Substitutions in a nanobody against the DNA-entry nuclease of Heyndrickxia oleronia

The target is the DNA-entry nuclease from Heyndrickxia oleronia, and the sequence shown may be one domain of it.

Target sequence: MEEQVVYDKLGRMKYNPEFHENHNKPYTTKEIAYICKNFKVMPIKTLALSVGRTENAVRYLVDRLKRDDLFDFYLKHEL

Starting nanobody, with each chain numbered sequentially from its first residue: QVQLQESGGGLVQPGGSLRLSCAASGTIDDDDVLGWYRQAPGKERELVASIYSETRTYYAESVEGRFTISRDNVKNTLYLQMNSLKPEDTAMYYCRDLTNFSWGQGTQVTVSS

The two are predicted to dock like this:
């Protein structure tokens, strides 16, 4: 199983359908809020696994939300 | 490494409840991400719920409000309480330790009248 896991140069797991079942699926509001609430308190690898997405996808989402001034909105969103 | 064994599946009527258990053969690291997945015939595998520590839980939209994931670190056991079951919940259910790359063989849940 683990022999099929591939990592990029930064040690981030590349897309693998066994771990990233939500890859390229739209985010829900509750999922975005979960990600934002846990971004600073969970290791990023752990958070990505928890939502079935690649680490790179989670980083991209958070970067986009911060650029658009939406991160704090979702951080405070009631789950 | 650690072996995982699911139990608690079965046949249940719509609206019923089941509690799935996933017993580990050894100690599960408190920092591991644990999860329940399901796959129905002809469909893609779906992440149903995940848990980090005892308090950080994530649920698929399709089960939110009906299913509850929990873990008992003393017993090294992961649970999935499934309430208000629907025929659409029919699937093979798998537990996984995502951090340690361990997963079980699955337990069948069938919801039918």
């Amino acid at each position: 199983m683990e022999e099929q896991v591939v990592y990029d140069k930064l040690g981030r797991m590349k897309y693998n359908p066994e771990f990233h079942e939500n890859h390229n699926k739209p985010y829900t509001t509750k999922e975005i809020a979960y990600i934002c609430k846990n971004f600073k308190v969970m290791p990023i690898k752990t958070l990505a696994l928890s939502v079935g997405r690649t680490e790179n996808a989670v980083r991209y989402l958070v970067d986009r939300l911060k650029r658009d001034d939406l991160f704090d909105f979702y951080l405070k969103h009631e789950l | 490494q650690v072996q995982l064994q699911e139990s608690g599946g079965g046949l249940v009527q719509p609206g019923g409840s089941l509690r799935l258990s996933c017993a580990a053969s050894g100690t599960i690291d408190d920092d591991d991400v644990l999860g329940w997945y399901r796959q129905a015939p002809g469909k893609e595998r779906e992440l149903v719920a995940s848990i980090y520590s005892e308090t950080r839980t994530y649920y698929a939209e399709s089960v939110e409000g009906r299913f509850t994931i929990s873990r008992d670190n003393v017993k090294n056991t992961l649970y999935l309480q499934m309430n208000s079951l629907k025929p659409e919940d029919t699937a093979m259910y798998y537990c996984r330790d995502l951090t340690n790359f361990s997963w079980g063989q699955g337990t069948q849940v069938t919801v039918s009248s």

The structures and the binding effects described here are all computed; plausible as they may be, none has been measured.

The first mutant carried two substitutions, Arg56Ile in CDR2 and Thr99Phe in CDR3. In the starting nanobody, Arg56 hydrogen-bonded to the target's Asn38 and packed against its Val41 and Met42, while Thr99 made only slight contact with the target's Leu49. With Arg56Ile and Thr99Phe swapped in, the nanobody was predicted to end up a weaker binder, and the starting design remained the running best. The modelled pose shifted: Ile56 now lay against the target's Tyr60, and Phe99 against Arg59 and Tyr60. Ile cannot form the hydrogen bond that Arg made, and it probably offered too little surface in return.

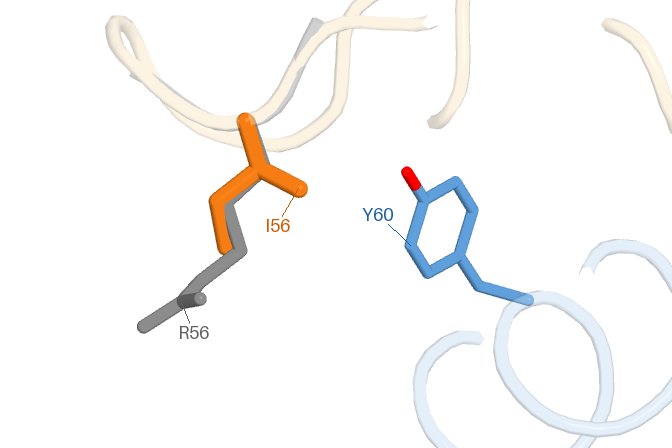
Close-up of Arg56Ile, with the old side chain in gray, the new one in orange and the target's Tyr60 in blue. Each close-up shows one of several predicted models, with close polar atoms joined by dashes; the text counts only contacts that most of the models share.

The second mutant combined Tyr52Arg and Tyr58Ser in CDR2 with Leu98Tyr in CDR3. Tyr52 had packed on the target's Met42 and Thr46, Tyr58 on its Glu31, Tyr34 and Val51, and Leu98 on its Phe19 and Leu49. The nanobody with these three substitutions was expected to bind the target far less avidly than the running best, so it was set aside. The model could not place it reliably, which leaves no new contacts to describe. One likely contribution is that Ser is much smaller than Tyr and could fill little of the space at position 58.

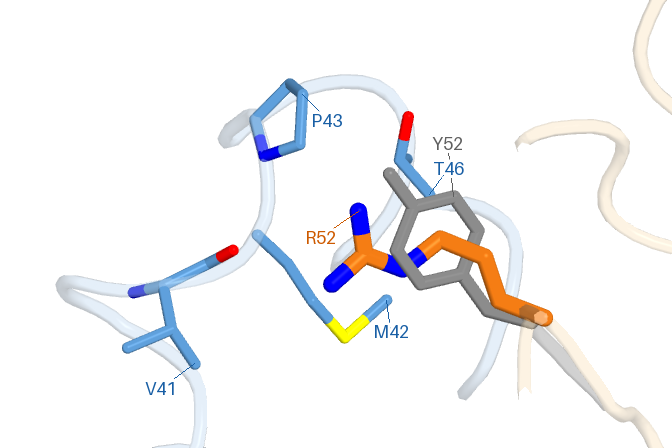
Close-up of Tyr52Arg beside the target's Val41, Met42, Pro43 and Thr46.

The third mutant brought together Arg56Asn and Tyr58Phe in CDR2 and Asn100Thr in CDR3. It altered the same Arg56 and Tyr58 contacts described above, whereas Asn100 had no lasting contact with the target. The computed annotation for the trio was strongly affinity-reducing, and the starting design stayed in place. Again the predicted complex was too uncertain to read contact by contact. Asn is shorter than Arg and may not have reached the same partners, but the three changes cannot be separated.

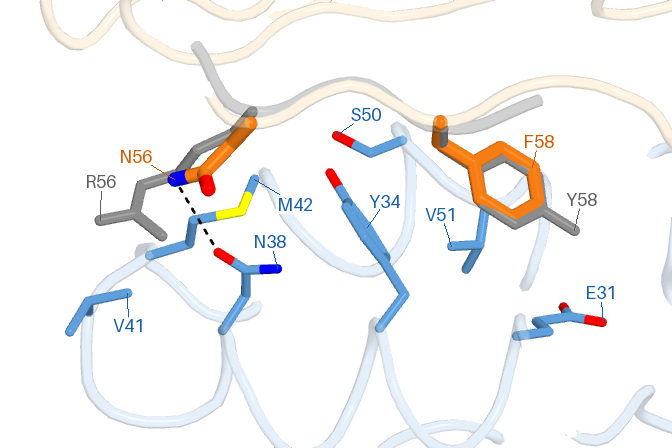
Close-up of Tyr58Phe and Arg56Asn beside the target's Glu31, Tyr34, Asn38, Val41, Met42, Ser50 and Val51.

The next mutant paired Arg56Trp in CDR2 with Leu98Lys in CDR3. The old residues were still Arg56, bound to the target's Asn38, and Leu98, packed on its Phe19 and Leu49. For binding to the target, the pair was predicted to be beneficial, and it became the running best. Trp56 packed on the target's Lys30, Glu31, Tyr34 and Val51. The Lys98 side chain formed a salt bridge with Glu21, hydrogen-bonded to the backbone of Phe19 and Leu49, and kept its packing on Phe19. The positive charge of Lys opposite Glu21 and the broad aromatic face of Trp both plausibly helped, though their shares are unknown.

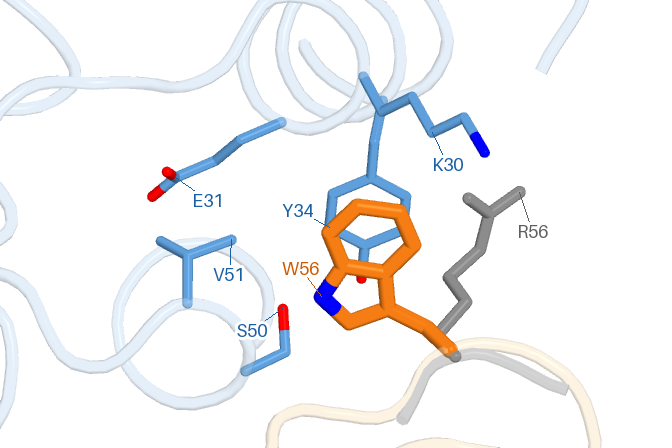
Close-up of Arg56Trp beside the target's Lys30, Glu31, Tyr34, Ser50 and Val51.

Two CDR2 substitutions, Tyr52Asn and Tyr58Leu, were then made on that design. In it, Tyr52 packed on the target's Met42, Thr46 and Ser50, while Tyr58 had only slight contact with Asn22, Glu31 and Ser50. For this variant, predicted affinity relative to the running best rose by a large margin, and both changes were carried forward. Asn52 hydrogen-bonded to the target's Tyr34 and Ser50 and packed on Ser50, and Leu58 packed on Val51. A likely reason is better matching, with polar Asn beside hydroxyl groups and apolar Leu beside Val51.

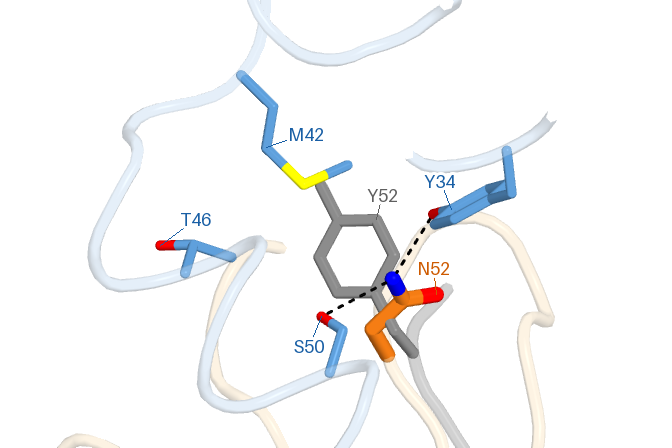
Close-up of Tyr52Asn beside the target's Tyr34, Met42, Thr46 and Ser50.

The following mutant changed two CDR2 positions, Ser50Gly and Leu58Asn. The binder's Ser50 made slight contact with the target's own Ser50, and Leu58 packed on the target's Val51. With both swapped in, the nanobody was predicted to be a weaker binder, and the running best stood. Gly50 had no lasting contact, and Asn58 only brushed the target's Ser50. The binder's Thr55 and Trp56 each gained a hydrogen bond, to Tyr34 and to the backbone of Ser50, but Tyr37 lost its bond to the backbone of Glu18. Polar Asn is probably a poorer partner for Val51 than Leu.

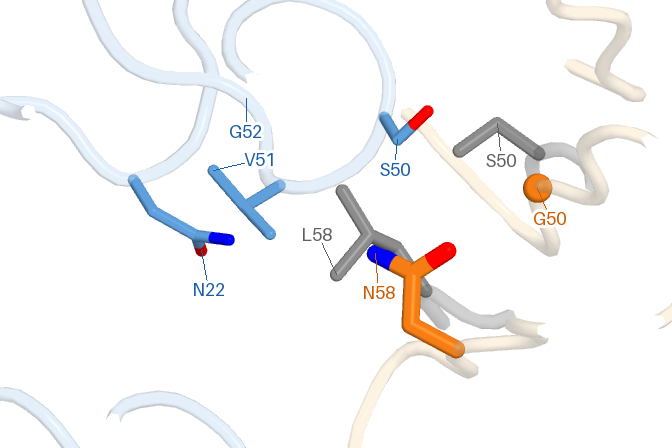
Close-up of Leu58Asn and Ser50Gly beside the target's Asn22, Ser50, Val51 and Gly52.

Ser50Lys in CDR2 came next, together with Thr99Ser in CDR3. Both old residues sat lightly at the interface, Ser50 near the target's Ser50 and Thr99 near its Leu49. The mutant was expected to bind the target far less avidly than the running best, and it was not kept. The complex could not be modelled with any certainty. Lys is much longer than Ser, so crowding at position 50 is a reasonable suspicion.

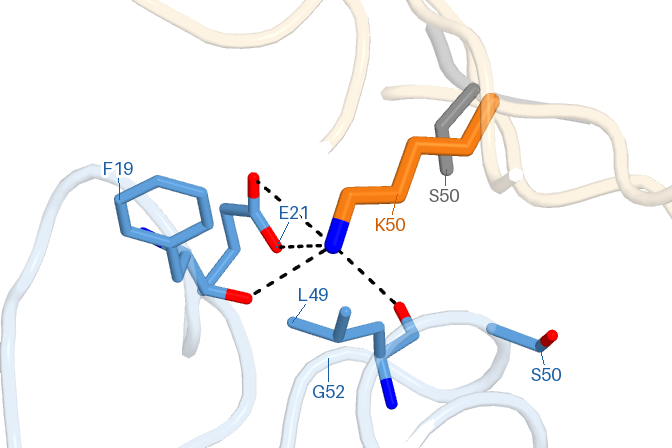
Close-up of Ser50Lys beside the target's Phe19, Glu21, Leu49, Ser50 and Gly52.

Another mutant joined Val33Ile in CDR1, Leu58Tyr in CDR2 and Lys98Phe in CDR3. Val33 had packed on the target's Leu49 and Ser50, Leu58 on its Val51, and Lys98 held the salt bridge with Glu21 along with its bonds to the backbone of Phe19 and Leu49. The set was annotated, by prediction, as severely affinity-reducing, and the running best was unchanged. No dependable pose emerged. Phe carries no charge to pair with Glu21, which may account for part of the loss.

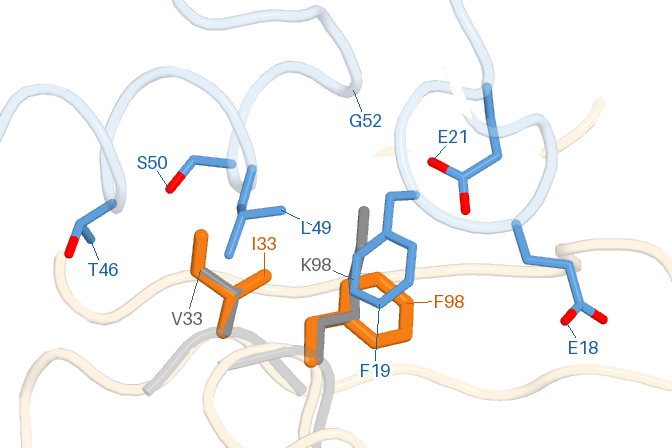
Close-up of Lys98Phe and Val33Ile beside the target's Glu18, Phe19, Glu21, Thr46, Leu49, Ser50 and Gly52.

Asp31Glu in CDR1 was then combined with Arg96Ser in CDR3. Asp31 had only slight contact with the target's Thr46, whereas the Arg96 side chain hydrogen-bonded to the backbone of Glu18 and packed on Phe19. For binding to the target, the pair was predicted to be very harmful, and it was dropped. Glu31 stayed at the margin, near Pro43 and Thr46, but Ser96 had no lasting contact, and the binder's Lys98 lost its bond to the backbone of Phe19. The short, uncharged Ser probably could not do the work of Arg.

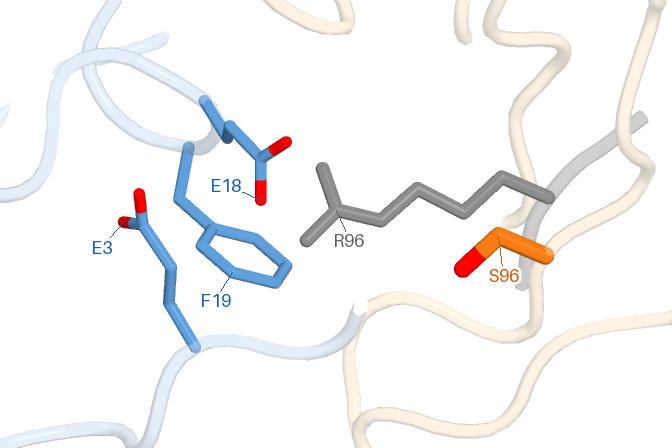
Close-up of Arg96Ser beside the target's Glu3, Glu18 and Phe19.

The next mutant held Asn52Tyr and Trp56Arg, which restored the starting residues at two CDR2 positions, and Lys98Phe in CDR3. It replaced Asn52, bonded to the target's Tyr34 and Ser50; Trp56, packed across Lys30, Glu31, Tyr34 and Val51; and Lys98, paired with Glu21. For this variant, predicted affinity relative to the running best fell steeply, so all three residues stayed as they had been. The model offered no trustworthy arrangement. Arg at position 56 would bring a positive charge towards the target's Lys30, a possible source of repulsion in this pose.

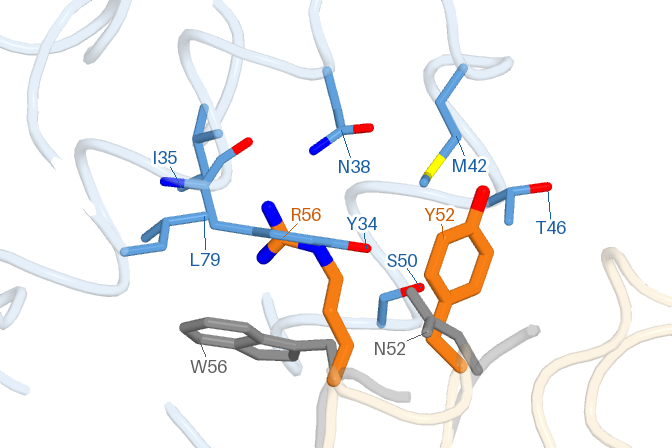
Close-up of Trp56Arg and Asn52Tyr beside the target's Tyr34, Ile35, Asn38, Met42, Thr46, Ser50 and Leu79.

Ser50Asp and Leu58Tyr, both in CDR2, made up the following mutant. The old Ser50 lightly touched the target's Ser50, and Leu58 packed on Val51. Swapping in the pair was predicted to give a much weaker binder, and the running best held. Asp50 now lay close to the target's Glu21, Tyr58 packed on that same Glu21, and the binder's Tyr37 lost its hydrogen bond to it. Two negative charges near each other probably repelled.

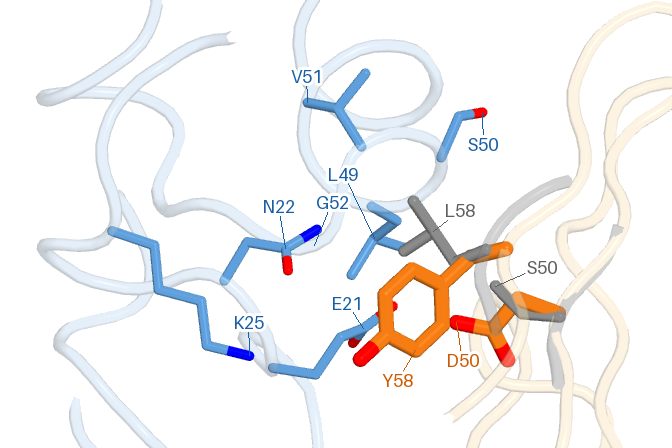
Close-up of Leu58Tyr and Ser50Asp beside the target's Glu21, Asn22, Lys25, Leu49, Ser50, Val51 and Gly52.

A triple mutant followed, with Asp31Asn in CDR1, Thr55Phe in CDR2 and Asn100Thr in CDR3. Asp31 had touched the target's Thr46 only lightly, and neither Thr55 nor Asn100 had a lasting contact. The nanobody with these substitutions was expected to bind the target more avidly than the running best, and it took that place. Asn31 packed on the target's Pro43, and its backbone hydrogen-bonded to Thr46. Phe55 and Thr100 still had no steady partner. Elsewhere, the binder's Glu54 bonded to the target's Tyr34 and its Glu61 formed a salt bridge with Lys25, while the Arg96 bond to the backbone of Glu18 was lost. These contacts do not show which substitution mattered.

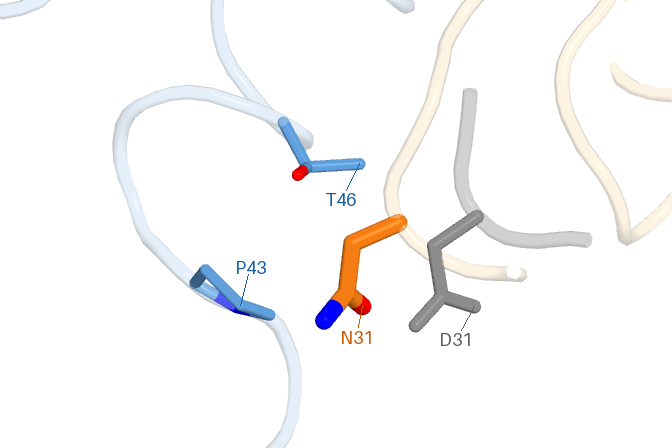
Close-up of Asp31Asn beside the target's Pro43 and Thr46.

Two CDR3 substitutions, Lys98Trp and Phe101Met, were tried on the new design. Lys98 packed on the target's Phe19 and paired with Glu21, while Phe101 packed on Val5, Met13 and Phe19. The computed annotation was heavily affinity-reducing, and neither change was retained. The bound arrangement could not be settled. Trp, like Phe at this position, has no positive charge to offer Glu21, which may be part of the reason.

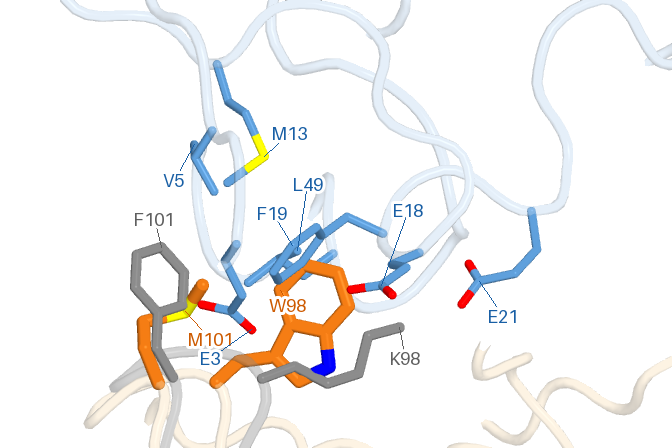
Close-up of Lys98Trp and Phe101Met beside the target's Glu3, Val5, Met13, Glu18, Phe19, Glu21 and Leu49.

The mutant after that combined Asn31Asp in CDR1 with Trp56Arg and Leu58Tyr in CDR2, so that all three positions returned to their starting residues. Asn31 had packed on the target's Pro43, Trp56 on its Lys30, Glu31, Tyr34 and Ser50, and Leu58 on its Ser50 and Val51. For binding to the target, the trio was predicted to be very harmful, and the running best stayed. With no clear pose, the contacts cannot explain the drop; the loss of Trp56's large packing surface is one plausible factor.

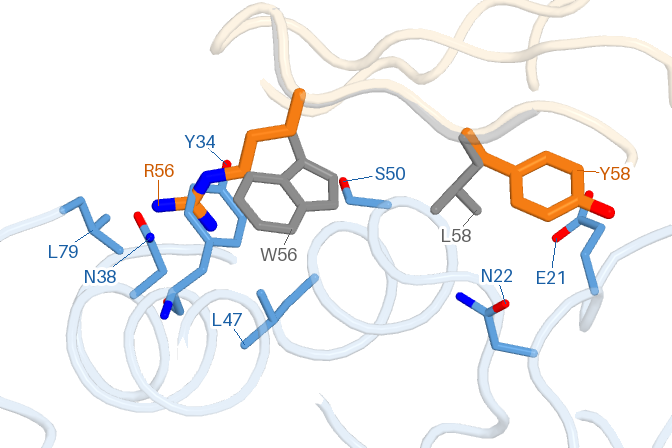
Close-up of Trp56Arg and Leu58Tyr beside the target's Glu21, Asn22, Tyr34, Asn38, Leu47, Ser50 and Leu79.

Asn31Tyr in CDR1 and Arg96Asp in CDR3 were tested together. Asn31 packed on the target's Pro43 with its backbone bonded to Thr46, and Arg96 formed salt bridges with Glu3 and Glu18 while packing on Phe19. For this variant, predicted affinity relative to the running best dropped sharply, and it was discarded. Its placement on the target was unresolved. Asp would turn attraction into repulsion beside two Glu residues, a likely contribution to the loss.

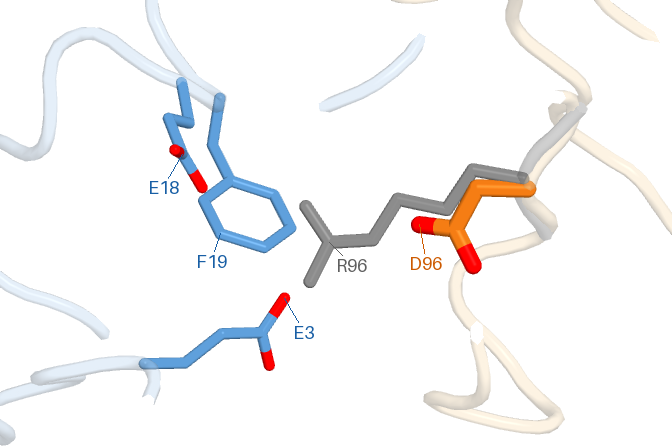
Close-up of Arg96Asp beside the target's Glu3, Glu18 and Phe19.

A further mutant put together Trp56Arg in CDR2 with Lys98Phe and Phe101Val in CDR3. The three old residues were Trp56, spread over the target's Lys30, Glu31, Tyr34 and Ser50; Lys98, paired with Glu21; and Phe101, packed on Val5, Met13 and Phe19. With all three swapped in, the nanobody was predicted to become a far weaker binder, so the running best was kept. The model gave no firm pose. Val is smaller than Phe and probably filled less of the apolar site, though the other two changes may weigh as much.

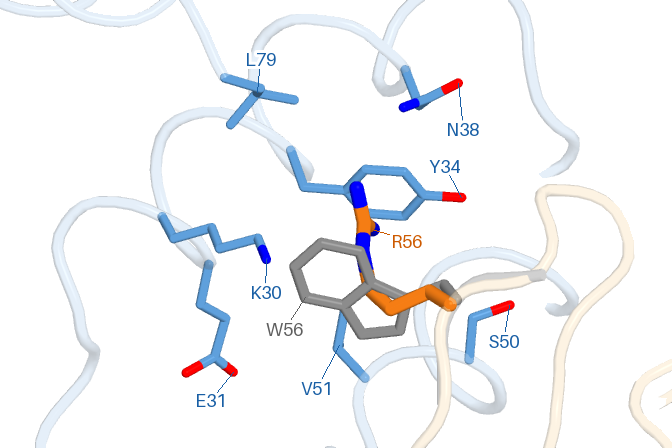
Close-up of Trp56Arg beside the target's Lys30, Glu31, Tyr34, Asn38, Ser50, Val51 and Leu79.

The next mutant carried Asn31Asp in CDR1 and Glu54Thr in CDR2. Asn31 lay on the target's Pro43 with its backbone bonded to Thr46, and Glu54 hydrogen-bonded to Tyr34. This nanobody was expected to bind the target about as avidly as the running best, which was left unchanged. Asp31 kept both the packing and the backbone bond, and Thr54 kept a hydrogen bond to Tyr34. That preservation of contacts probably explains the level result.

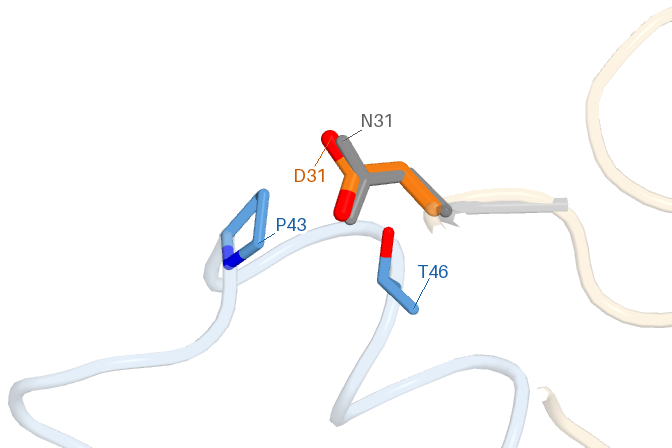
Close-up of Asn31Asp beside the target's Pro43 and Thr46.

Asn31Ile in CDR1 was joined with Phe101Ser in CDR3. Asn31 had the Pro43 and Thr46 contacts just described, and Phe101 packed on the target's Val5, Met13 and Phe19. The computed annotation was strongly affinity-reducing, and the pair was rejected. No reliable pose was obtained. Ser is small and polar, so it was probably a poor substitute for Phe among those apolar side chains.

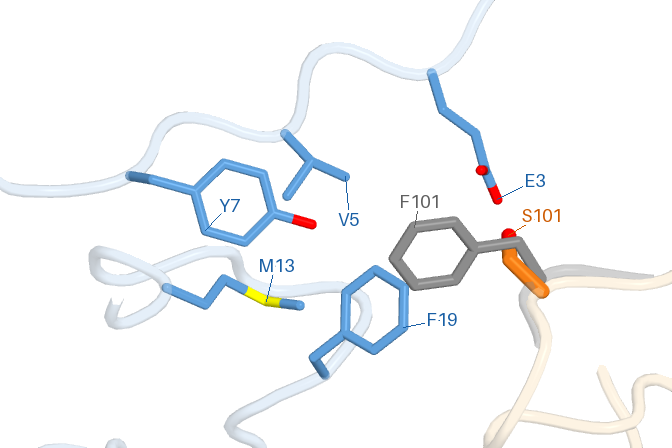
Close-up of Phe101Ser beside the target's Glu3, Val5, Tyr7, Met13 and Phe19.

That was the last mutant. The overall best was the design that had gained Asp31Asn, Thr55Phe and Asn100Thr on top of Arg56Trp, Leu98Lys, Tyr52Asn and Tyr58Leu. Its predicted binding was far better than that of the starting nanobody.

Best nanobody: QVQLQESGGGLVQPGGSLRLSCAASGTIDDNDVLGWYRQAPGKERELVASINSEFWTLYAESVEGRFTISRDNVKNTLYLQMNSLKPEDTAMYYCRDKTTFSWGQGTQVTVSS

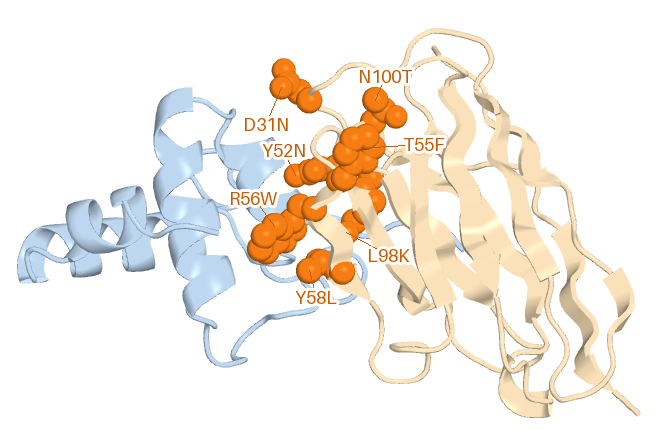
The whole complex of the best nanobody, in pale orange, with the target, in pale blue, and the side chains that differ from the start shown as orange spheres.

What the predictions favor is a binder that answers this target's acidic patch with positive charge and its apolar patches with well-sized apolar side chains. In CDR3, position 98 favors Lys, facing Glu21; Leu served at the start, but every variant with Phe, Tyr or Trp there fell far behind. Position 96 favors Arg, near Glu3 and Glu18, and both Ser and Asp appeared only in much weaker variants. Position 101 favors Phe, set among Val5, Met13 and Phe19; Met, Val and Ser all accompanied large losses.

In CDR2, position 56 favors a broad aromatic residue, Trp, over Lys30, Glu31 and Tyr34, and each return to Arg coincided with a large loss. Position 52 favors a small polar residue, Asn, that can bond to Tyr34 and Ser50. Position 58 favors Leu beside Val51, over Asn or a return to Tyr. Position 50 is best left as a small Ser: Gly, Lys and Asp all came with losses, and Asp put a negative charge near Glu21.

Other positions look more forgiving or remain unclear. At position 31, Asn and Asp appear nearly interchangeable, while Glu, Tyr and Ile occurred only in much weaker mutants. Position 54 seems to accept Glu or Thr, since either can bond to Tyr34. Phe55 and Thr100 made no steady contact, so their value is unproven.

Above all, the predictions advise against placing negative charge near Glu3, Glu18 or Glu21, and against trading Lys98 for an aromatic residue. Because every mutant combined two or three substitutions, these preferences are patterns across mutants rather than isolated effects.